# A minibinder on the surface of PhoP

The binder covered a patch of the alkaline phosphatase synthesis transcriptional regulatory protein PhoP, from an unclassified Candidatus Omnitrophota bacterium. The patch consisted of two helical stretches and the loops beside them, with exposed hydrophobic side chains bordered by charged ones.

Target sequence: MTENSKSILVIDDEDDVCQIVKARFESLGYKVLTANEGVEGFRKIETSKPDVVLVDVRIPQGEDGLTFLRRLRSYRHDDIALQTRIRKTPVIILTGVGATMRSLFELEGISDYIEKPFDLVNLQTKVEQVLQSS

Starting 70-residue minibinder: SVRDYPPESRELLKEYFTYIARWKLERQARRNGGTPEEVERKLARYKRWLEAHGDDESLTDEEILAYPLQ

Modelled complex:
């Protein structure tokens, strides 16, 4: 059973959201990292290479989730294997902007799009589906 | 770039930019003691600017999103 070795990064400026998600998935045996800002979150993708990233569209310091996602998908590095690994990081969008914006994020290659407020059981199901596919 | 999006998604992208712009303007007003009326004026200016310039290939998303705070 290798799913308990999988890692999840949550990027959300609402620390309560980060901690609720972290507590849920750590209790299931996952490694969970959190970030309250896009710069910190991106660094953690580079260093820890999480198996899935949950990211809110509203990230402090003016960087929005769509810009963050586009930066991730265009990541450049001399090590082509690392570049590919980072560019292909599975992303689930957590959002209060509503379902009508989903197609914008789908163009950048997302694994799922989940509206806030979310049900933790539903979130777990969707995250585990992504982790099984990776 | 904005122009990487299909034409049918460009109006949706402008709605997205407007949503983000409102959020940024409201945060700025809270920090600086601005009024809701000031936020609406800046947002209306941004919406007009975005209609005129939002498809400009020379502008990056970052430049477009920074406009409301100028």
């Amino acid at each position: 059973m290798t799913e308990n070795s999988k890692s999840i990064l949550v990027i959300d400026d609402e620390d309560d959201v980060c901690q609720i998600v972290k507590a849920r998935f750590e209790s299931l045996g996952y490694k969970v990292l959190t970030a309250n800002e896009g710069v910190e979150g991106f660094r953690k993708i580079e260093t820890s290479k999480p198996d899935v990233v949950l990211v809110d569209v509203r990230i402090p310091q003016g960087e929005d989730g769509l810009t963050f996602l586009r930066r991730l998908r265009s990541y450049r590095h001399d090590d082509i294997a690392l570049q590919t690994r980072i560019r292909k990081t599975p992303v689930i969008i957590l959002t209060g902007v509503g379902a009508t914006m989903r197609s914008l994020f789908e163009l950048e290659g997302i694994s799922d799009y989940i509206e806030k407020p979310f049900d933790l059981v539903n979130l777990q199901t969707k995250v585990e589906q992504v982790l099984q596919s990776s | 770039s904005v122009r990487d999006y299909p034409p049918e998604s460009r109006e949706l992208l402008k709605e997205y930019f407007t949503y983000i712009a409102r959020w940024k303007l409201e945060r700025q007003a809270r920090r600086n003691g601005g009024t809701p009326e000031e936020v609406e004026r800046k947002l209306a200016r941004y919406k007009r600017w975005l209609e005129a310039h939002g498809d400009d290939e020379s502008l990056t998303d970052e430049e477009i999103l920074a406009y409301p705070l100028q």

Every structure and outcome here reflects how a structure prediction model saw the interface, and none was measured in a lab.

At the start, the binder's helix 1 ran from the target's Met101, Leu104 and Phe105, past its Asp64 and Leu66, to its Arg58–Gly62 loop. The binder's N-terminal loop and helix 3 both reached the target's Arg70. Mutations were always in the binder, and each trial was built on and compared with the incumbent, the best design up to that point.

## The N-terminal region and the Arg70 edge

Trial 1 introduced Asp4Gln/Leu12Phe/Leu13Trp, and computed binding went down sharply. The binder's Asp4 had formed a salt bridge with the target's Arg70, while its two helix 1 leucines had shared the target's Leu104, with Leu12 also covering Thr100 and Met101. The variant could not be placed reliably. Lost charge and crowding by the rings were both plausible causes.

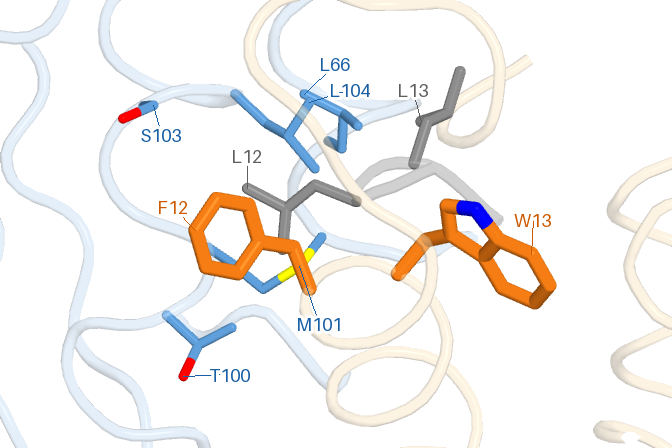
Leu12Phe and Leu13Trp near the target's Thr100, Met101 and Leu104, with old side chains in gray, new ones in orange and target residues in blue. Here and below, any dashes link polar atoms that lie close in one sampled model; the discussion ignores those that don't recur across predictions.

With Asp61Met in trial 2, predicted binding was improved, and this design became the incumbent. In helix 3, a salt bridge to the target's Arg70 gave way to nonpolar contact with the same residue, and the binder's Tyr5 stopped touching it. Arginine has a hydrocarbon stem, and covering it may have been worth more than a second ion pair alongside that of the binder's Asp4.

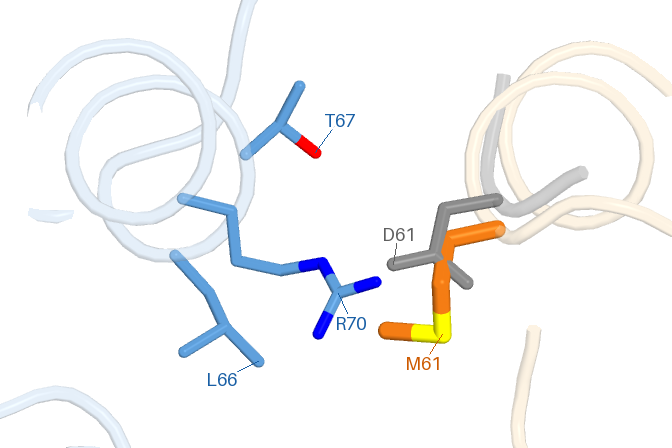
Asp61Met beside the target's Leu66, Thr67 and Arg70.

Trial 3, Tyr5Arg, came out behind in the prediction. The loop tyrosine had rested against the target's Leu104 and Leu107 and hydrogen-bonded to its Glu108, whereas arginine only grazed Leu107. The binder's Met61 reached the target's Leu66, but its Asp4 lost the salt bridge and its Pro6 left the target's Leu107. The ring seemed to have steadied the whole loop.

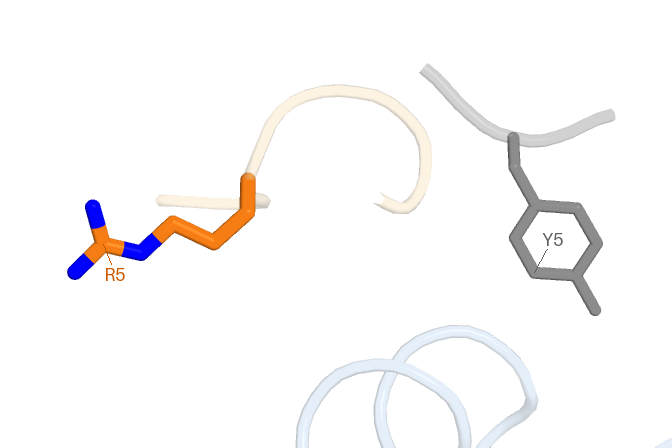
Tyr5Arg, with the old binder laid onto the new pose and no target residue near enough to draw.

## Around Asp64 and Leu66, and the periphery

Trial 4 tested Leu65Phe and left predicted binding essentially unchanged. The helix 3 leucine had only brushed the target's Asp64 and Thr67, and phenylalanine made fuller contact with Asp64. That polar surface probably offered a ring little, and the mutation was not kept.

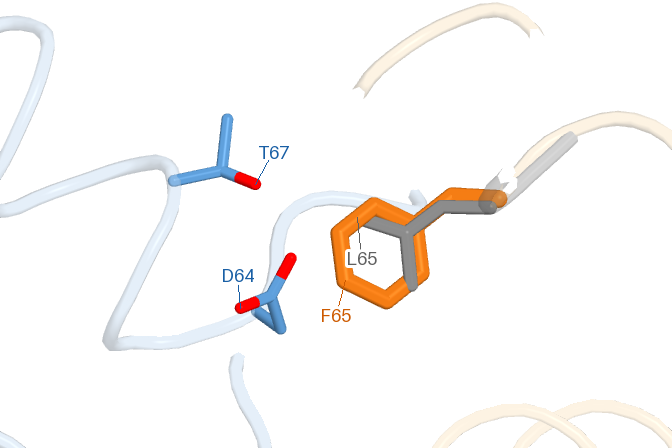
Leu65Phe next to the target's Asp64 and Thr67.

After Tyr16Glu in trial 5, predicted affinity was far lower. From the middle of helix 1, the tyrosine had nestled among the target's Val57, Asp64, Leu66, Met101, Leu104 and Phe105, hydrogen-bonding to Asp64 and the Leu66 backbone. No dependable complex emerged with glutamate, which would likely leave this largely hydrophobic pocket underfilled and bury a charge in it.

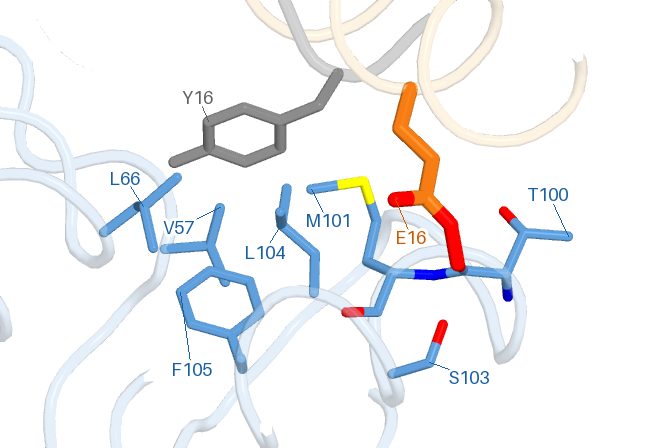
Tyr16Glu among the target's Val57, Leu66, Met101, Leu104 and Phe105.

Met61Phe, in trial 6, came out about level in the prediction. The ring kept methionine's contact with the target's Arg70 and added Leu66. Either hydrophobic side chain apparently suited this edge, and methionine stayed.

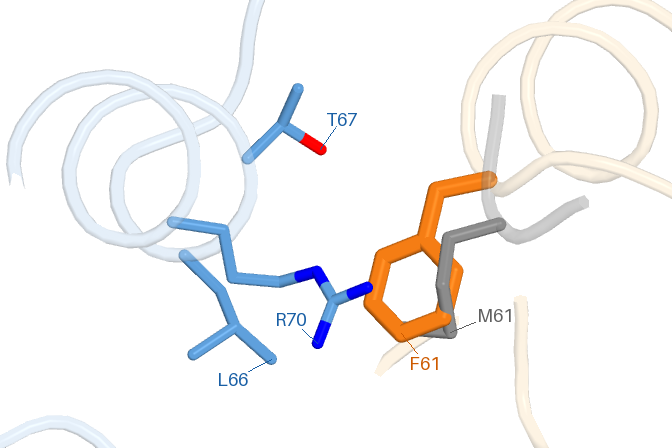
Met61Phe facing the target's Leu66, Thr67 and Arg70.

Trial 7 made Gln28Glu, and computed binding hardly moved. Neither side chain at this helix 1 position had a lasting contact with the target, so the new charge had no evident partner. It was not carried forward.

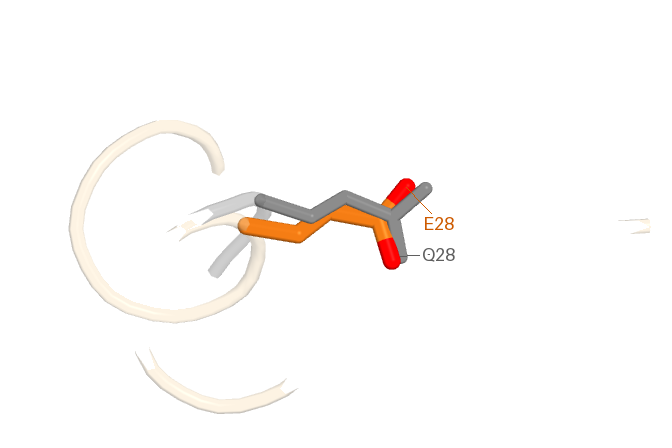
Gln28Glu, with no target residue within drawing range.

In trial 8, the Tyr5Leu variant was predicted to bind more weakly. Leucine lost the tyrosine's contacts with the target's Leu104 and Glu108 and only skimmed Leu107. Again the binder's Asp4 and Pro6 lost their partners, although its Met61 gained the target's Leu66 and Thr67. Hydrophobicity alone seemed insufficient at position 5, pointing to the ring's reach, its hydroxyl or both.

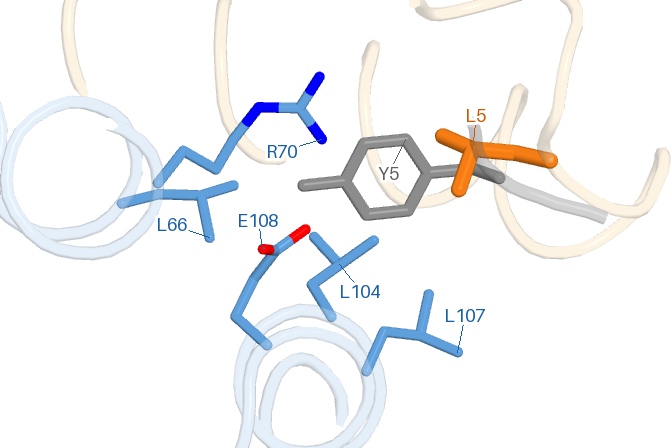
Tyr5Leu near the target's Leu104, Leu107 and Glu108.

Predicted affinity stayed about the same with Glu37Gly in trial 9. This helix 2 position made no persistent target contact before or after. Glycine tends to destabilize helices, but no cost showed here, and the incumbent stood.

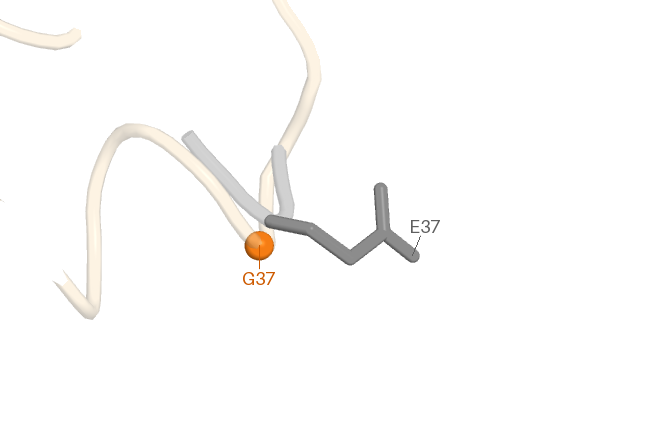
Glu37Gly, too far from the target for any of its residues to appear.

Trial 10 combined Leu13Ala/Ile20Val/Leu65Lys, and predicted binding was reduced. The binder's Lys65 gained a salt bridge to the target's Asp64 and a hydrogen bond to Thr67, and its Val20 touched Asp64 as isoleucine had. However, its Ala13 scarcely reached the target's Leu104, and its Tyr5 lost the bond to Glu108. These losses may have outweighed the polar gains, though no mutation could be blamed individually.

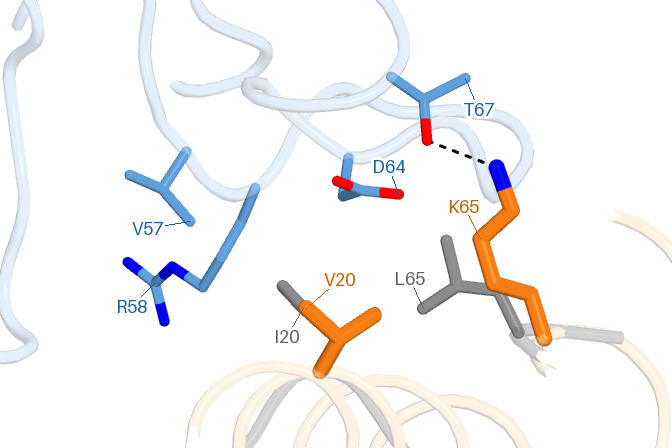
Leu65Lys and Ile20Val with the target's Val57, Arg58, Asp64 and Thr67.

## The face of helix 1

Glu15Arg/Trp23Phe/Lys24Glu, in trial 11, fell far behind in the prediction. The binder's Glu15 had been in marginal contact with the target's Met101, its Trp23 had lain against the target's Arg58 and Ile59, and its Lys24 had hydrogen-bonded to the target's Gly62 backbone. The variant found no convincing position. A smaller ring and a negative charge near the target's Glu63 and Asp64 could each have contributed.

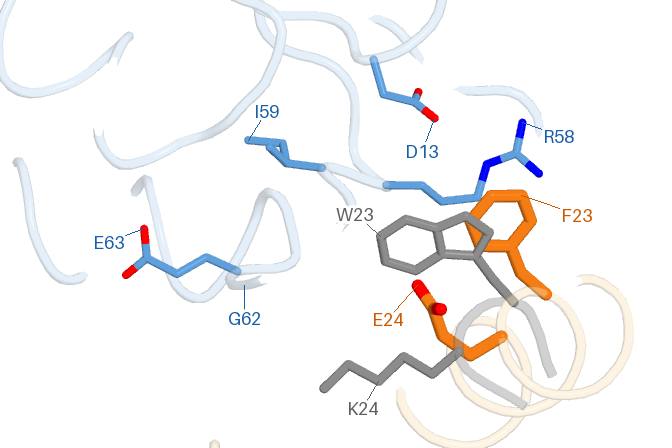
Trp23Phe and Lys24Glu by the target's Asp13, Arg58, Ile59, Gly62 and Glu63.

Trial 12 brought Asp4Gly/Tyr5Asp/Tyr16Arg, and computed binding went down steeply. Together these removed the side chains that had paired with the target's Arg70, covered its Leu107 and filled the pocket beside its Leu66. The complex was too uncertain to show which loss mattered most.

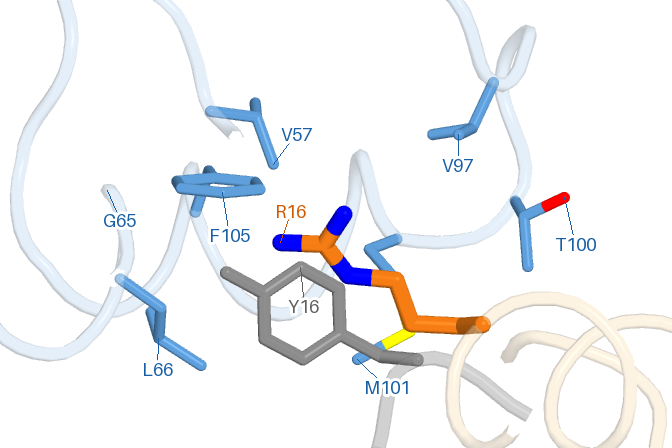
Tyr16Arg amid the target's Val57, Leu66, Met101 and Phe105.

Trial 13 tested Tyr16Arg alone, and predicted affinity was much lower. With no trustworthy binding mode, this mutation was enough to account for the previous result. Arginine could in principle pair with the target's Asp64, but opposite charges had now fared alike, suggesting that the pocket needed a neutral ring.

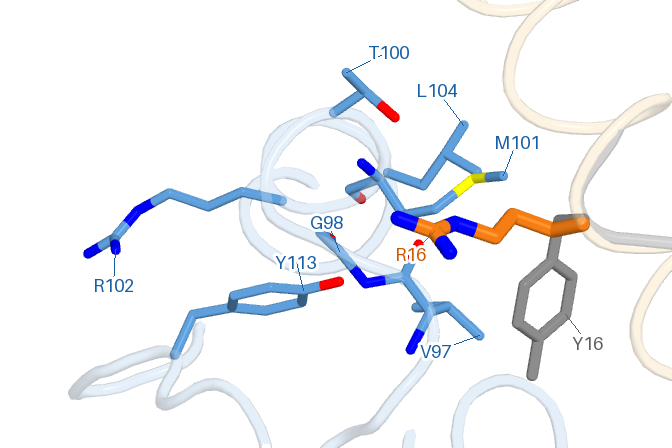
Tyr16Arg laid onto the earlier design's pose, near the target's Val97, Met101, Leu104 and Tyr113.

The Leu12Phe/Leu13Phe/Tyr16Lys variant of trial 14 was predicted to bind far more weakly. All three original side chains had touched the target's Leu104, and their replacements gave no well-defined complex. Another charge at position 16 was a likely cause, so little could be learned about the phenylalanines.

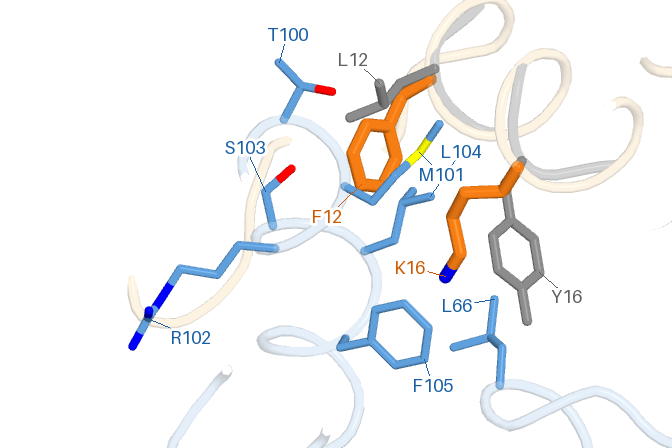
Tyr16Lys and Leu12Phe laid onto the earlier design's pose, beside the target's Leu66, Met101, Leu104 and Phe105.

In trial 15, Leu12His/Leu13Met/Ile20Asn greatly reduced predicted binding. The binder's leucines had covered the target's Thr100, Met101 and Leu104, and its Ile20 had leaned on the target's Asp64. The binder's placement became unreliable even with its Tyr16 intact, possibly because two hydrophobic neighbors of that ring had turned polar.

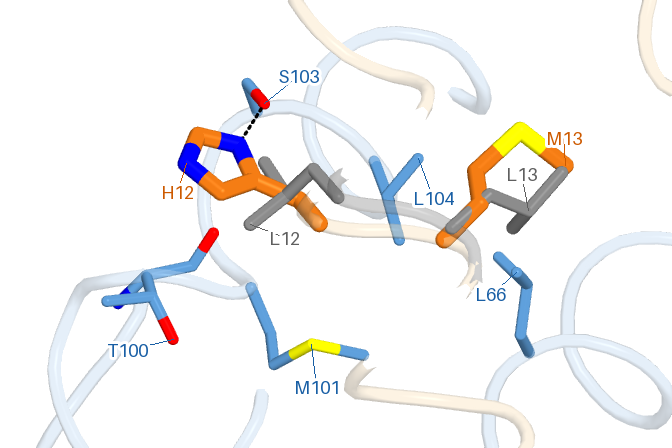
Leu12His and Leu13Met opposite the target's Thr100, Met101 and Leu104.

Trial 16 introduced Lys24His, and computed binding went up, making this the incumbent. Lysine had touched the target's Gly62 and bonded to its backbone. Histidine lay against both Pro60 and Gly62 and bonded to the Glu63 backbone instead. The binder's Ile20 also reached the target's Val57, while its Trp23 and Arg27 engaged the target's Asp13, Arg27 through a salt bridge. The compact ring may have seated this end of the helix more snugly.

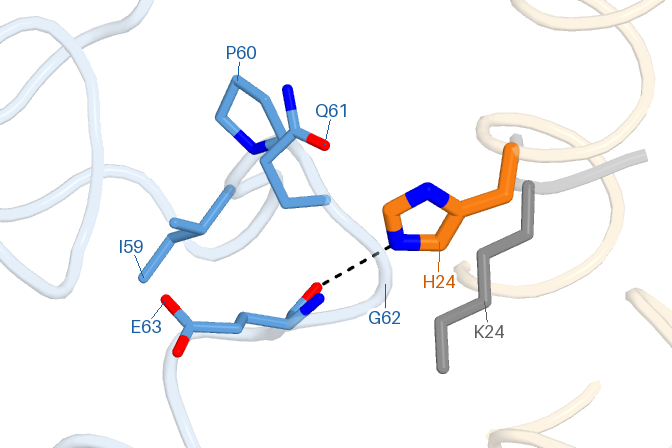
Lys24His against the target's loop from Ile59 to Glu63.

## Helix 3 and neighboring positions in helix 1

With Ser9Gln/Met61Phe/Pro68Ala, trial 17 came out ahead in the prediction, and all three mutations joined the incumbent. The binder's Ser9 had lightly touched the target's Leu104 and Leu107, whereas the longer glutamine hydrogen-bonded to Ser103. Its Phe61 met the target's Leu66, Thr67 and Arg70, as methionine by then did, and position 68 had no steady contact either way.

Elsewhere, the binder's Tyr5 bonded to the target's Leu104 backbone, its Ile20 reached Arg58 and its Leu65 reached Glu63, while its Asp4 lost nonpolar contact with Arg70. Met61Phe had been neutral earlier, which made glutamine a plausible contributor, but the trial did not isolate it.

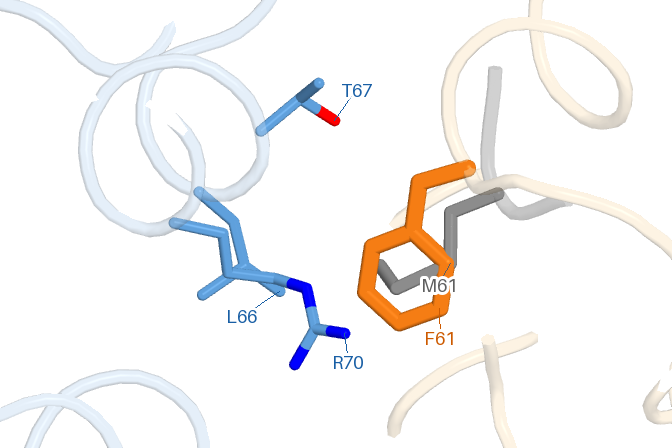
Met61Phe alongside the target's Leu66, Thr67 and Arg70.

Trial 18 revisited Leu65Phe, and predicted affinity was lower. The binder's leucine now lay along the target's Gly62, Glu63 and Asp64, but phenylalanine kept only Asp64, and the binder's Tyr5 lost its backbone bond to the target's Leu104. A mutation that was neutral in trial 4 probably became costly because leucine now had more contact to lose.

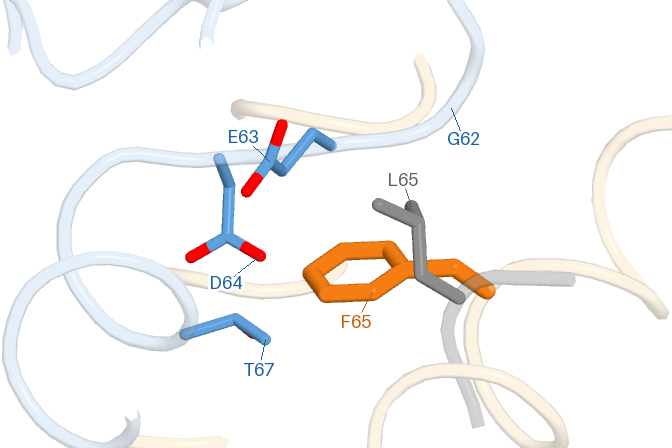
Leu65Phe over the target's Gly62, Glu63, Asp64 and Thr67.

For Phe17Tyr in trial 19, computed binding went down. The helix 1 phenylalanine had only grazed the target's Asp64, while tyrosine pressed against it and hydrogen-bonded to both Asp64 and Thr67. These added contacts did not explain the result.

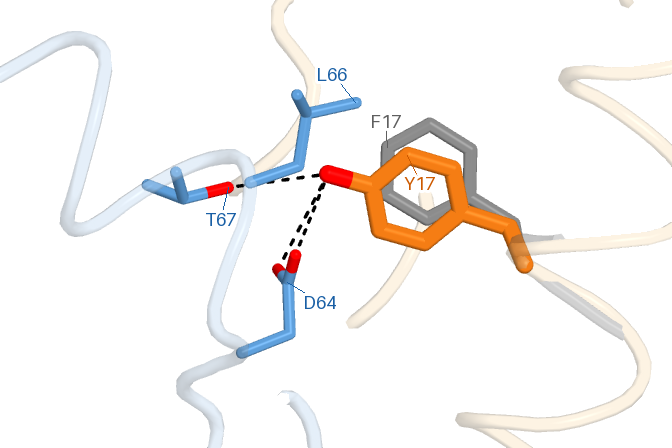
Phe17Tyr close to the target's Asp64, Leu66 and Thr67.

## The assembled interface

The best design overall came from trial 17 and differed from the start by Ser9Gln/Lys24His/Asp61Phe/Pro68Ala. It was predicted to bind much more tightly than the starting design, with a confidently modelled interface.

Final sequence: SVRDYPPEQRELLKEYFTYIARWHLERQARRNGGTPEEVERKLARYKRWLEAHGDDESLTFEEILAYALQ

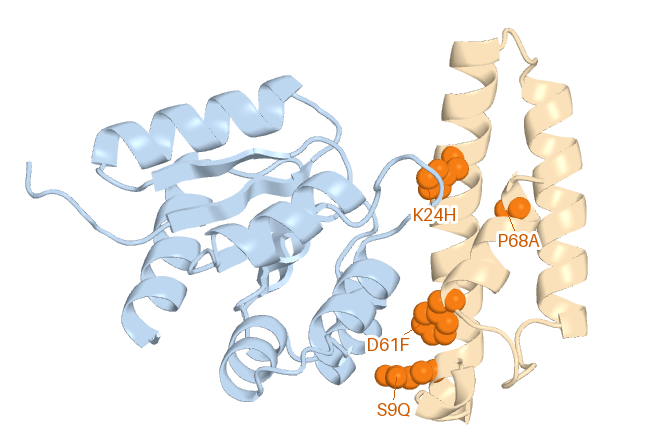
The whole final complex, with the target in pale blue, the binder in pale orange and side chains that differ from the start as orange spheres.

## What the PhoP surface wants

The predictions favored tyrosine at binder position 16, filling the pocket by the target's Leu66, Met101 and Phe105 and bonding to Asp64. They also favored tyrosine at position 5, spanning the target's Leu104, Leu107 and Glu108. The binder's Leu12, Leu13, Ile20 and Trp23 extended the hydrophobic face, although these were changed only in combinations.

At the edges, the predictions preferred histidine at binder position 24 against the target's Pro60–Glu63 loop, methionine or phenylalanine at 61 against its Arg70, and leucine at 65. The binder's Asp4, Gln9 and Arg27 supplied polar links to the target's Arg70, Ser103 and Asp13, respectively, but their individual worth was untested.

The predictions argued against charge at binder position 16, arginine or leucine at 5, tyrosine at 17 and phenylalanine at a well-seated 65. Mutations away from the target, at 28 and 37, made little difference, and extra hydrogen bonds or salt bridges did not reliably improve predicted binding.